# A nanobody against an arylsulfate sulfotransferase-like protein

This site asks a binder to cover nonpolar side chains on a mostly helical surface while accommodating the glutamates and arginines among them. Burying hydrocarbon is generally favorable, but taking water away from a charge is costly unless a partner replaces it. The target is an arylsulfate sulfotransferase-like protein from Alphaproteobacteria, possibly a single domain of it, and the binder is a nanobody (VHH). Nothing here has been measured: all structures and effects on binding are computed.

Target sequence: MSLVKRSLTLKGHRTSLALEPEFWQVLDETARSRKASLASVVDAIDGERPPEQALSSAVRVWVIRTLRRAART

Starting nanobody: QVQLQESGGGLVQAGGSLRLSCAASGSTSGIPLMGWYRQAPGKQRELVAVILSTVTAYADSVKGRFTISRDNAKNTVYLQMDSLRPEDTAVYYCNAISALKGIQSYWGQGTQVTVSS

Modelled complex:
């Protein structure tokens, strides 16, 4: 599965993030549901991650946890 | 609407193996996450394994013994269960999460796995 790269501005800095399409699908739907920008969704994840964790890893973990939470409902 | 059909459950001796399958049908585009949960009598349903693209996660109790995989062409997820223990006895449920029009959860009817000592 190929990675899809997108550029986002986070806290005034351009950041490039490459994820599998399924992760983008969830992030896009999250942004739509919250009536928020994709950048703001990713920025929140970035702000909560441990310093040693890469942003891509934090986003993937966040997506999986979010979907697992949906399974319990 | 997504419909899920599990198969592959049954009775097996401890130490044995089973392979569960779950076929998704209906509106199957846009299902990022599929997985397996299980529920033993008197216990809450618990996560066994999930797969999103090539990324997998497992319950600690099954790591190294169970392997989840997915065939997107067939819209099917598999759970290879090796080194089975009596404690693995449960109804195993397939789960799919769609992300097309909201995030929605779908469940199969479940398949019984019984591991005898």

Numbering runs sequentially along each chain and follows no antibody scheme. In the starting model, the binder's CDR1 lies against target V26 and L67, CDR2 meets target E20, E22, F23 and I64, and CDR3 reaches target Q25, E29, L67 and A71. The framework adds contacts with target R68 and A71. Each trial mutates the best binder so far, called the incumbent, and is compared with it.

## Trial 1: I97->V

Binder I97, in CDR3, rests against target L67 and A71. The I97->V variant's predicted affinity for the target is about the same. Valine reaches both residues, which suggests that the extra carbon of isoleucine adds little. Elsewhere, the backbone of binder G30 gains a hydrogen bond to target Q25, while binder Y37 leaves target A71. The incumbent keeps I97.

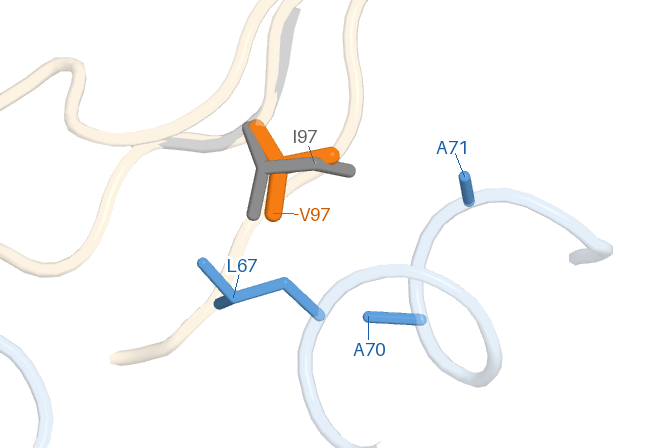
I97->V beside target L67, A70 and A71, with the old side chain gray, the new one orange and target residues blue. These views use one predicted model apiece and draw its polar contacts as dashes; a bond that most other predictions lack is treated as absent in the text.

## Trial 2: S105->F

Binder S105, also in CDR3, only grazes target A70 and A71. With S105->F on the binder, predicted binding is far down against the incumbent. The variant cannot be placed reliably on the target, so it offers no contacts to interpret. The ring may be too bulky for this spot, and serine stays.

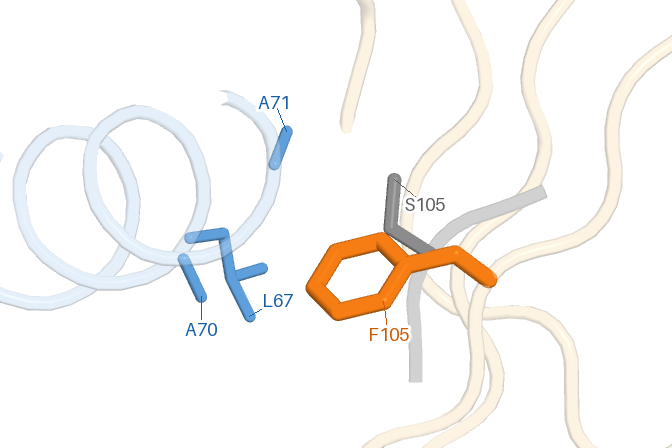
S105->F with target L67, A70 and A71.

## Trial 3: L52->Y

In CDR2, binder L52 lies against target E22 and F23. Once L52->Y is in the sequence, affinity is expected to be much lower. The modelled complex is uncertain, so the cause is a guess: a long, rigid phenol may not fit where leucine does. The mutation is dropped.

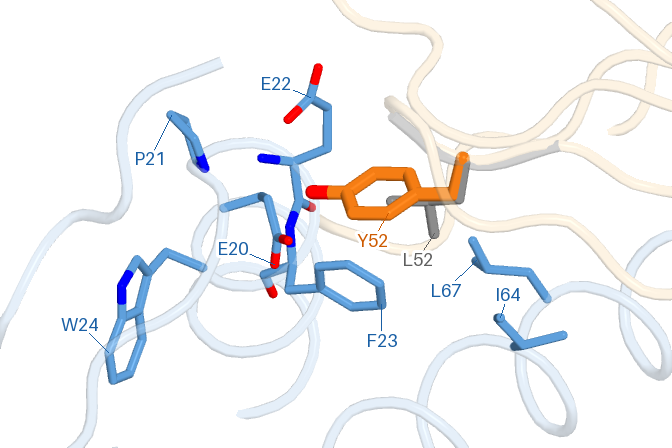
L52->Y, with the variant laid onto the earlier design's pose, among target residues including E22, F23, I64 and L67.

## Trial 4: S105->Y

Tyrosine keeps a hydroxyl at binder position 105, where serine brushes target A70 and A71, but mounts it on a ring. The S105->Y variant's predicted affinity falls sharply. As with phenylalanine, no dependable binding geometry emerges, suggesting that the trouble is size more than the loss of a hydroxyl. The incumbent stands.

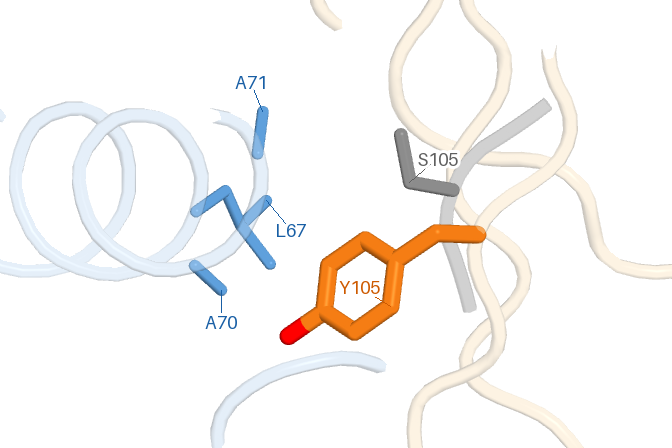
S105->Y near target L67, A70 and A71.

## Trial 5: G102->N

Binder G102, in CDR3, hydrogen-bonds through its backbone to target E29. G102->N takes predicted binding below the incumbent's. The asparagine bonds to target R32 instead, as does the backbone of binder K101. These bonds may not repay the loss of the original one, or the loop may need a conformation that comes easily only to glycine. G102 is retained.

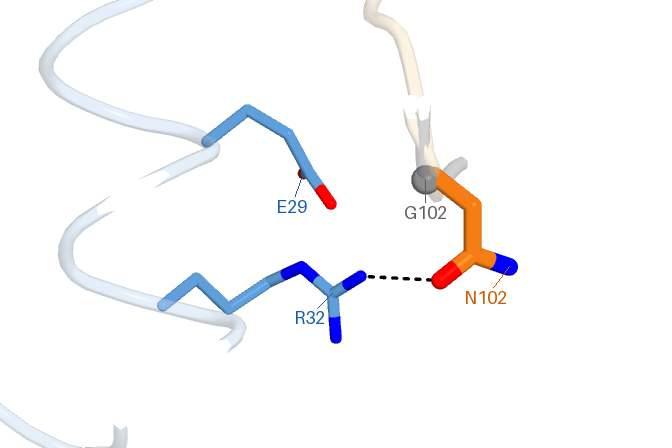
G102->N with target E29 and R32.

## Trial 6: S105->G

This mutation removes the small side chain with which binder S105 skims target A70 and A71. With S105->G in place, affinity is expected to be lower. Glycine makes no lasting contact with the target, although binder A99 picks up target V26. Added flexibility in CDR3 is a plausible cost, and serine remains.

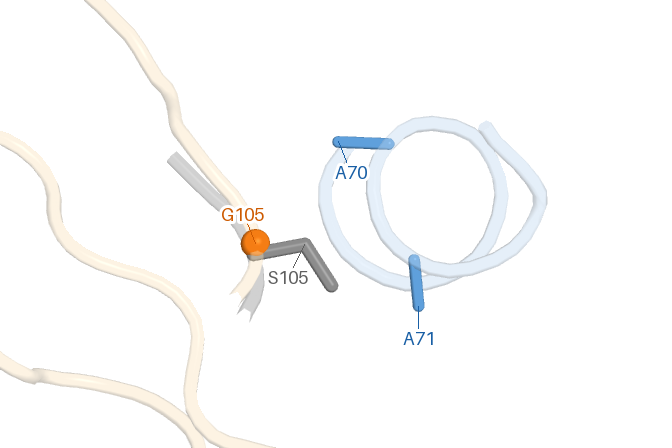
S105->G beside target A70 and A71.

## Trial 7: S53->A

Binder S53, in CDR2, sits against E20 in a loop of the target. The S53->A variant's predicted affinity increases. Alanine touches the same glutamate, so the contacts do not explain the gain. Possibly the serine hydroxyl loses water on binding without finding a good partner, a cost alanine avoids. The variant becomes the incumbent.

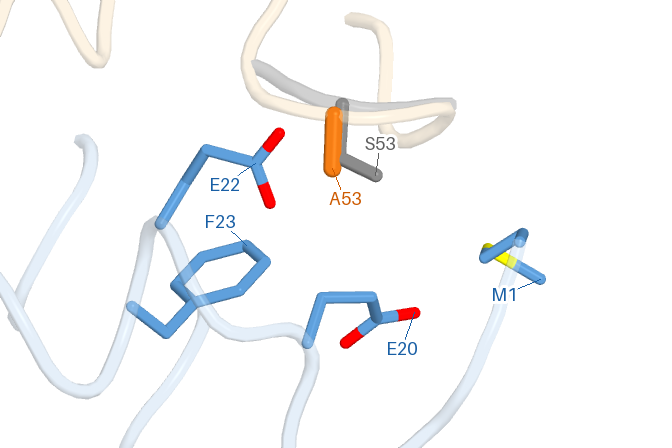
S53->A with target M1, E20, E22 and F23.

## Trial 8: S105->I

A branched hydrocarbon replaces binder S105 and its faint contact with target A70 and A71. With S105->I on the binder, modelled binding is down. Isoleucine does settle against both alanines, but binder P32 loses target L67, binder Y37 loses target A71, and binder I97 loses target A70. The added bulk seems to shift the binder at the expense of existing contacts, and it is not kept.

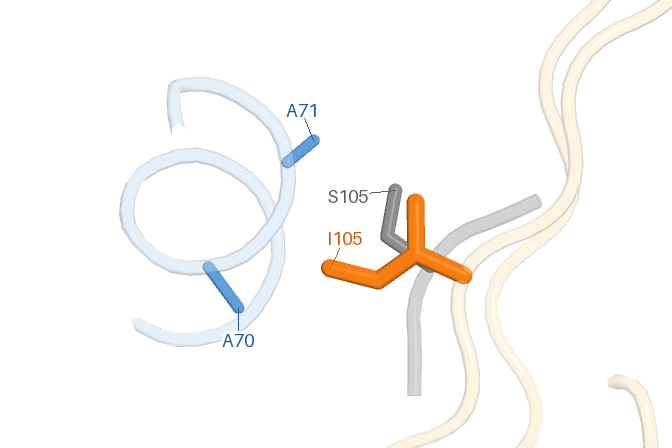
S105->I next to target A70 and A71.

## Trial 9: V55->Y + A57->E

Both positions are in CDR2, where binder V55 touches target F23 and I64, and binder A57 has no consistent partner. Once V55->Y + A57->E is in the sequence, predicted affinity is higher.

Binder Y55 keeps the contact with target F23, lies along target E20 and R60, and hydrogen-bonds to both charged residues. Binder E57 rests on target I64 and forms salt bridges with target R65 and R68, while binder L47 gives up its contact with R68. Each new side chain offers carbon to a nonpolar residue and a polar tip to nearby charges, which probably explains the gain, though the credit cannot be divided. Both join A53 in the incumbent.

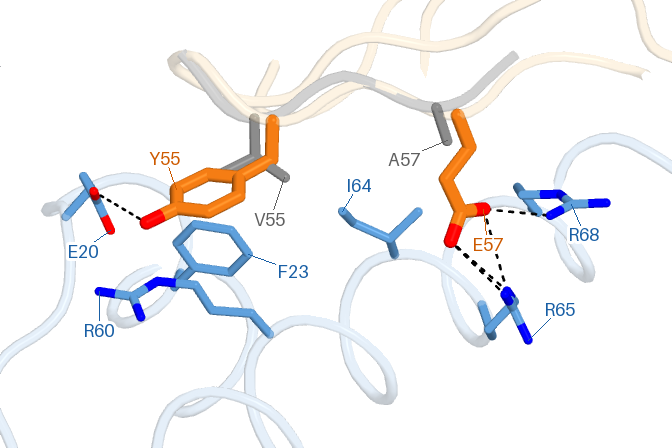
V55->Y + A57->E with target E20, F23, R60, I64, R65 and R68.

## Trial 10: P32->K + L33->Y

In CDR1, binder P32 covers target V26 and L67, and binder L33 also meets L67. The P32->K + L33->Y variant's computed affinity decreases greatly. Lysine touches target E22, Q25 and V26 and hydrogen-bonds to Q25, but leaves L67. Tyrosine spans target L67 and R68, and binder Y55 loses its hold on target E20. Losing proline's rigidity and nonpolar fit may be responsible, but this trial does not separate the mutations. Neither is kept.

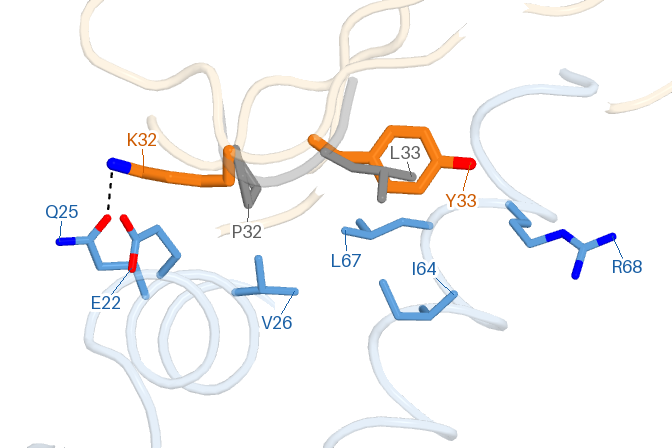
P32->K + L33->Y among target E22, Q25, V26, I64, L67 and R68.

## Trial 11: G30->A + L33->Y

Binder G30, in CDR1, is only just within reach of target Q25, while binder L33 leans on target L67. G30->A + L33->Y leaves predicted binding roughly level with the incumbent's. Alanine stays marginal, and tyrosine reaches target L67, R68 and A71. Losses elsewhere, including that of binder I103 against target L67, may offset the wider coverage. The result points toward P32->K as the main liability in trial 10, unless alanine is compensating here. The incumbent is unchanged.

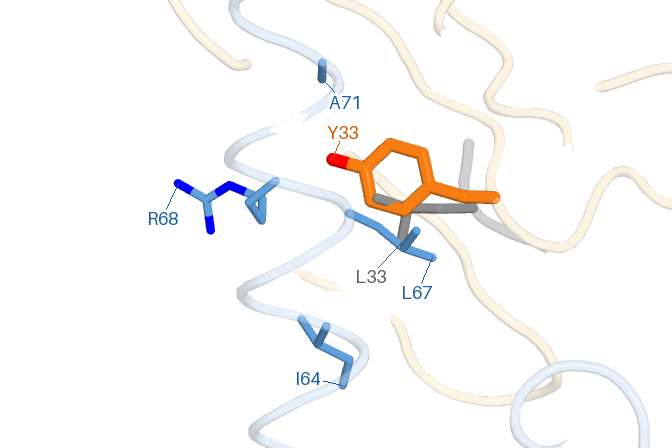
L33->Y with target I64, L67, R68 and A71.

## Trial 12: I31->Q + E57->L

Binder I31, in CDR1, makes glancing contact with target Q25, and binder E57 lies on target I64 while pairing with R65 and R68. With I31->Q + E57->L in place, affinity is expected to be lower. Leucine keeps target I64 but cannot form the salt bridges. Glutamine meets target E22, and neighboring binder P32 comes away from target V26 and L67. Either the lost charge pairing or the disturbed CDR1 could account for the decline, and both mutations are discarded.

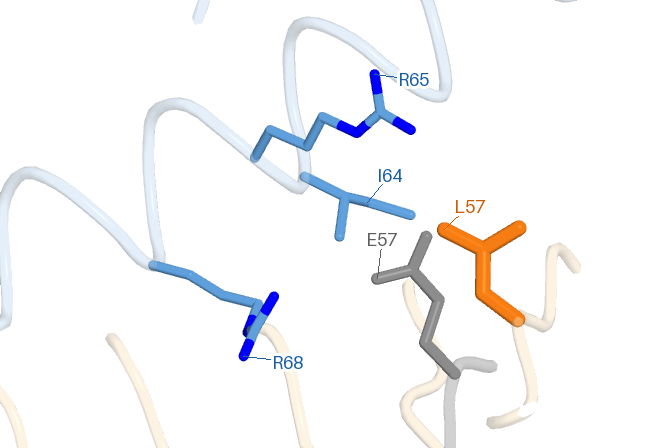
E57->L beside target I64, R65 and R68.

## Trial 13: Y55->W + S105->F

Binder Y55 hydrogen-bonds to target E20 and R60 and touches F23, while binder S105 grazes target A70 and A71. The Y55->W + S105->F variant's predicted affinity drops steeply. Tryptophan keeps the bond to target E20 but not the one to R60. Phenylalanine meets both alanines, while binder P32, Y37 and I97 lose the same contacts as in trial 8. Since S105->F alone is very damaging in trial 2, tryptophan's own effect remains unclear. Neither goes forward.

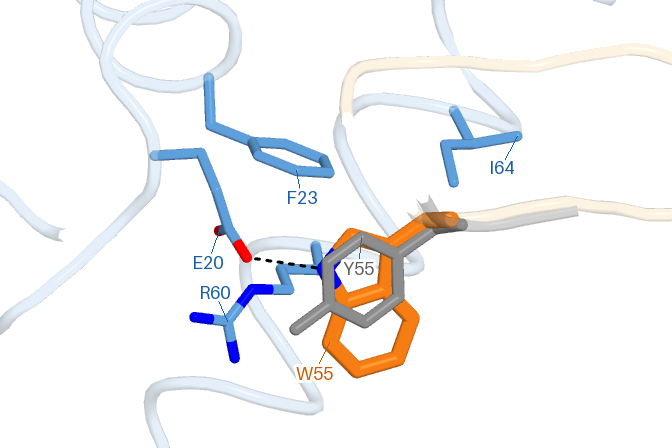
Y55->W with target E20, F23, R60 and I64.

## Trial 14: P32->L

Leucine keeps binder position 32 nonpolar, where proline sits against target V26 and L67. With P32->L on the binder, computed binding is down against the incumbent. Leucine contacts the polar target residues E22 and Q25 instead, and the backbone bond from binder G102 to target E29 disappears. Taken with the lysine variant, this suggests that proline's compact, constrained ring matters beyond its hydrophobicity. P32 stays.

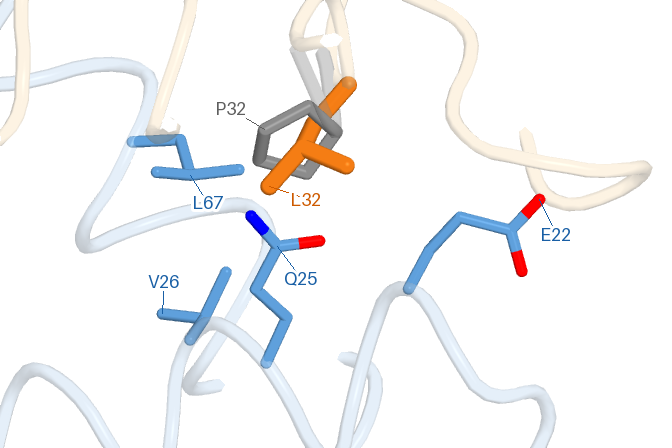
P32->L near target E22, Q25, V26 and L67.

## Trial 15: Y55->K

A flexible, positive side chain replaces binder Y55, which touches target F23 and links target E20 and R60. Once Y55->K is in the sequence, predicted affinity is lower. Lysine still lies along target F23 and R60, but makes neither hydrogen bond and brings its charge close to the arginine. Lost bonds and repulsion probably both contribute, and tyrosine is retained.

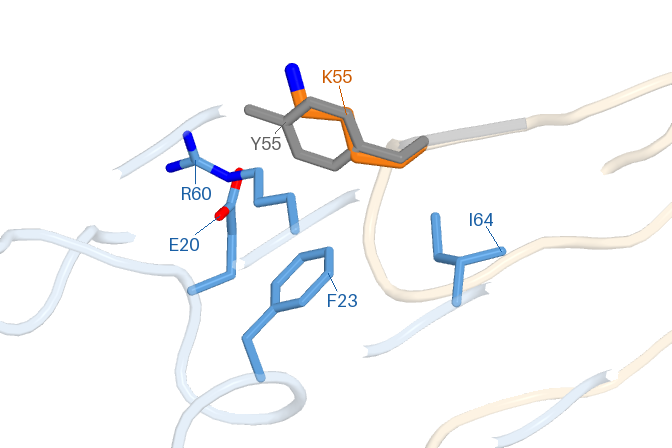
Y55->K beside target E20, F23, R60 and I64.

## Trial 16: L33->F

Binder L33 contacts target L67 from CDR1. The L33->F variant's modelled affinity decreases. The ring reaches target R68 as well as L67, but binder P32 loses L67 and binder Y55 loses its hydrogen bond to target E20. Neither aromatic residue tried here appears in an improved design, perhaps because the extra reach unsettles other contacts. The incumbent keeps leucine.

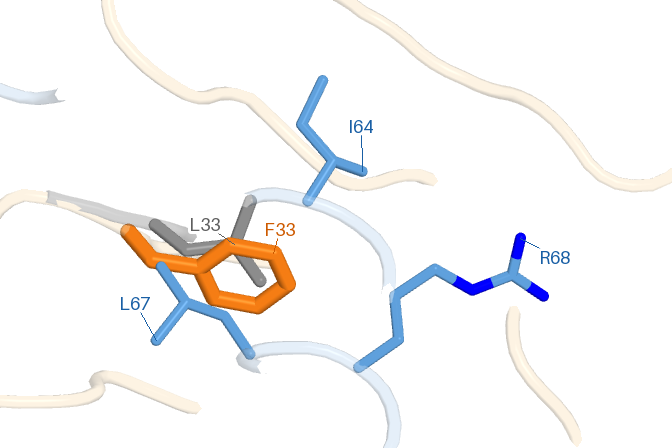
L33->F with target I64, L67 and R68.

## Trial 17: A99->R + K101->E

In the incumbent's CDR3, A99 touches target V26, and binder K101 hovers at the edge of target E29 and R32. A99->R + K101->E brings predicted binding down. Arginine forms a salt bridge with target E29, hydrogen-bonds to Q25 and lies across V26 and L67, whereas the glutamate finds no stable partner. Binder P32 loses those same two nonpolar residues, so arginine may be displacing it, although the charge reversal at position 101 could also contribute. The pair is dropped.

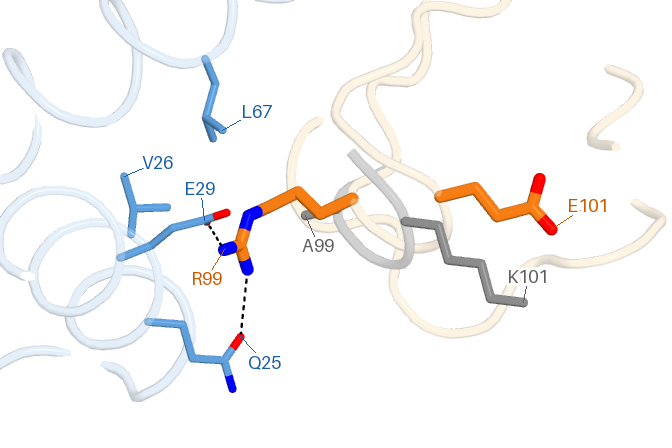
A99->R + K101->E, with the old binder laid onto the new pose, beside target Q25, V26, E29 and L67.

## Trial 18: S105->L

Leucine replaces binder S105, which has only a light contact with target A70 and A71. With S105->L in place, affinity is expected to be far lower. Leucine engages both alanines, but binder P32 and I103 lose target L67, and binder I97 loses target A70. As with isoleucine, a larger side chain appears to lever other residues off the helix. Serine is kept.

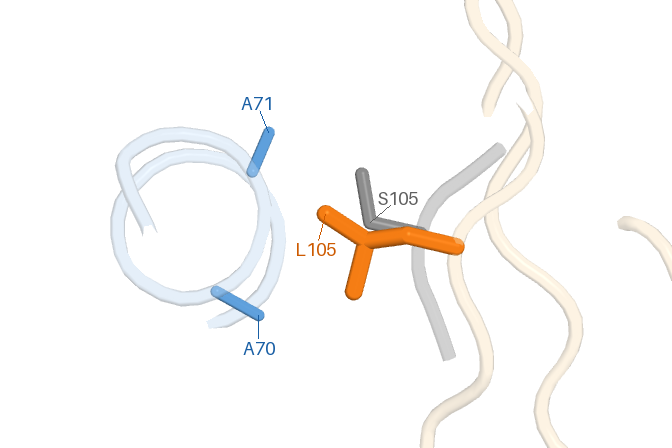
S105->L with target A70 and A71.

## Trial 19: L52->V

In the incumbent, binder L52 touches target E22, F23 and I64. The L52->V variant's predicted affinity increases. Valine keeps the nonpolar F23 and I64 and releases the charged E22. Binder P32 now meets that glutamate, and binder I103 leaves target L67. Given the result with tyrosine, the likely reason is that a compact hydrophobic residue fits this space better. The variant becomes the incumbent.

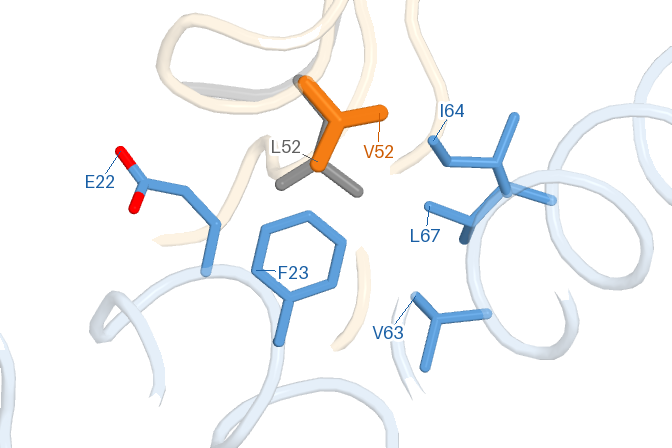
L52->V among target E22, F23, V63, I64 and L67.

## The resulting design

The best design carries L52->V + S53->A + V55->Y + A57->E, all in CDR2. It is predicted to bind far better than the starting nanobody, and its interface is modelled with confidence.

Final nanobody: QVQLQESGGGLVQAGGSLRLSCAASGSTSGIPLMGWYRQAPGKQRELVAVIVATYTEYADSVKGRFTISRDNAKNTVYLQMDSLRPEDTAVYYCNAISALKGIQSYWGQGTQVTVSS

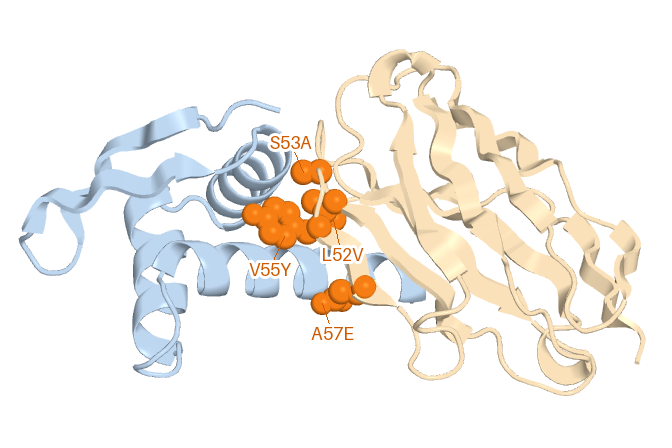
The whole final complex, with the target pale blue, the binder pale orange and side chains that differ from the start as orange spheres.

## What this target wants from a binder

The predictions favor compact nonpolar side chains over target F23, V26, I64, L67 and A71. Binder P32, L33, V52, I97 and A99 supply them, supported by framework Y37 and W107. Valine serves about as well as isoleucine at binder position 97, and alanine is preferred to serine at 53.

Around that patch, the predictions favor polar groups matched to the target's charges. Binder Y55 bonds to target E20 and R60, and binder E57 pairs with target R65 and R68, though their gain is seen only together. At binder position 102, glycine preserves a backbone bond to target E29.

The changes to avoid, on these predictions, are a large ring at binder position 52, a positive charge at 55, phenylalanine at 33 and the loss of proline at 32. Position 105 does best as serine, ahead of both glycine and every larger residue tried. New contacts alone are a poor guide here: variants that gain them while pulling binder P32 off target L67 are consistently predicted to bind less well.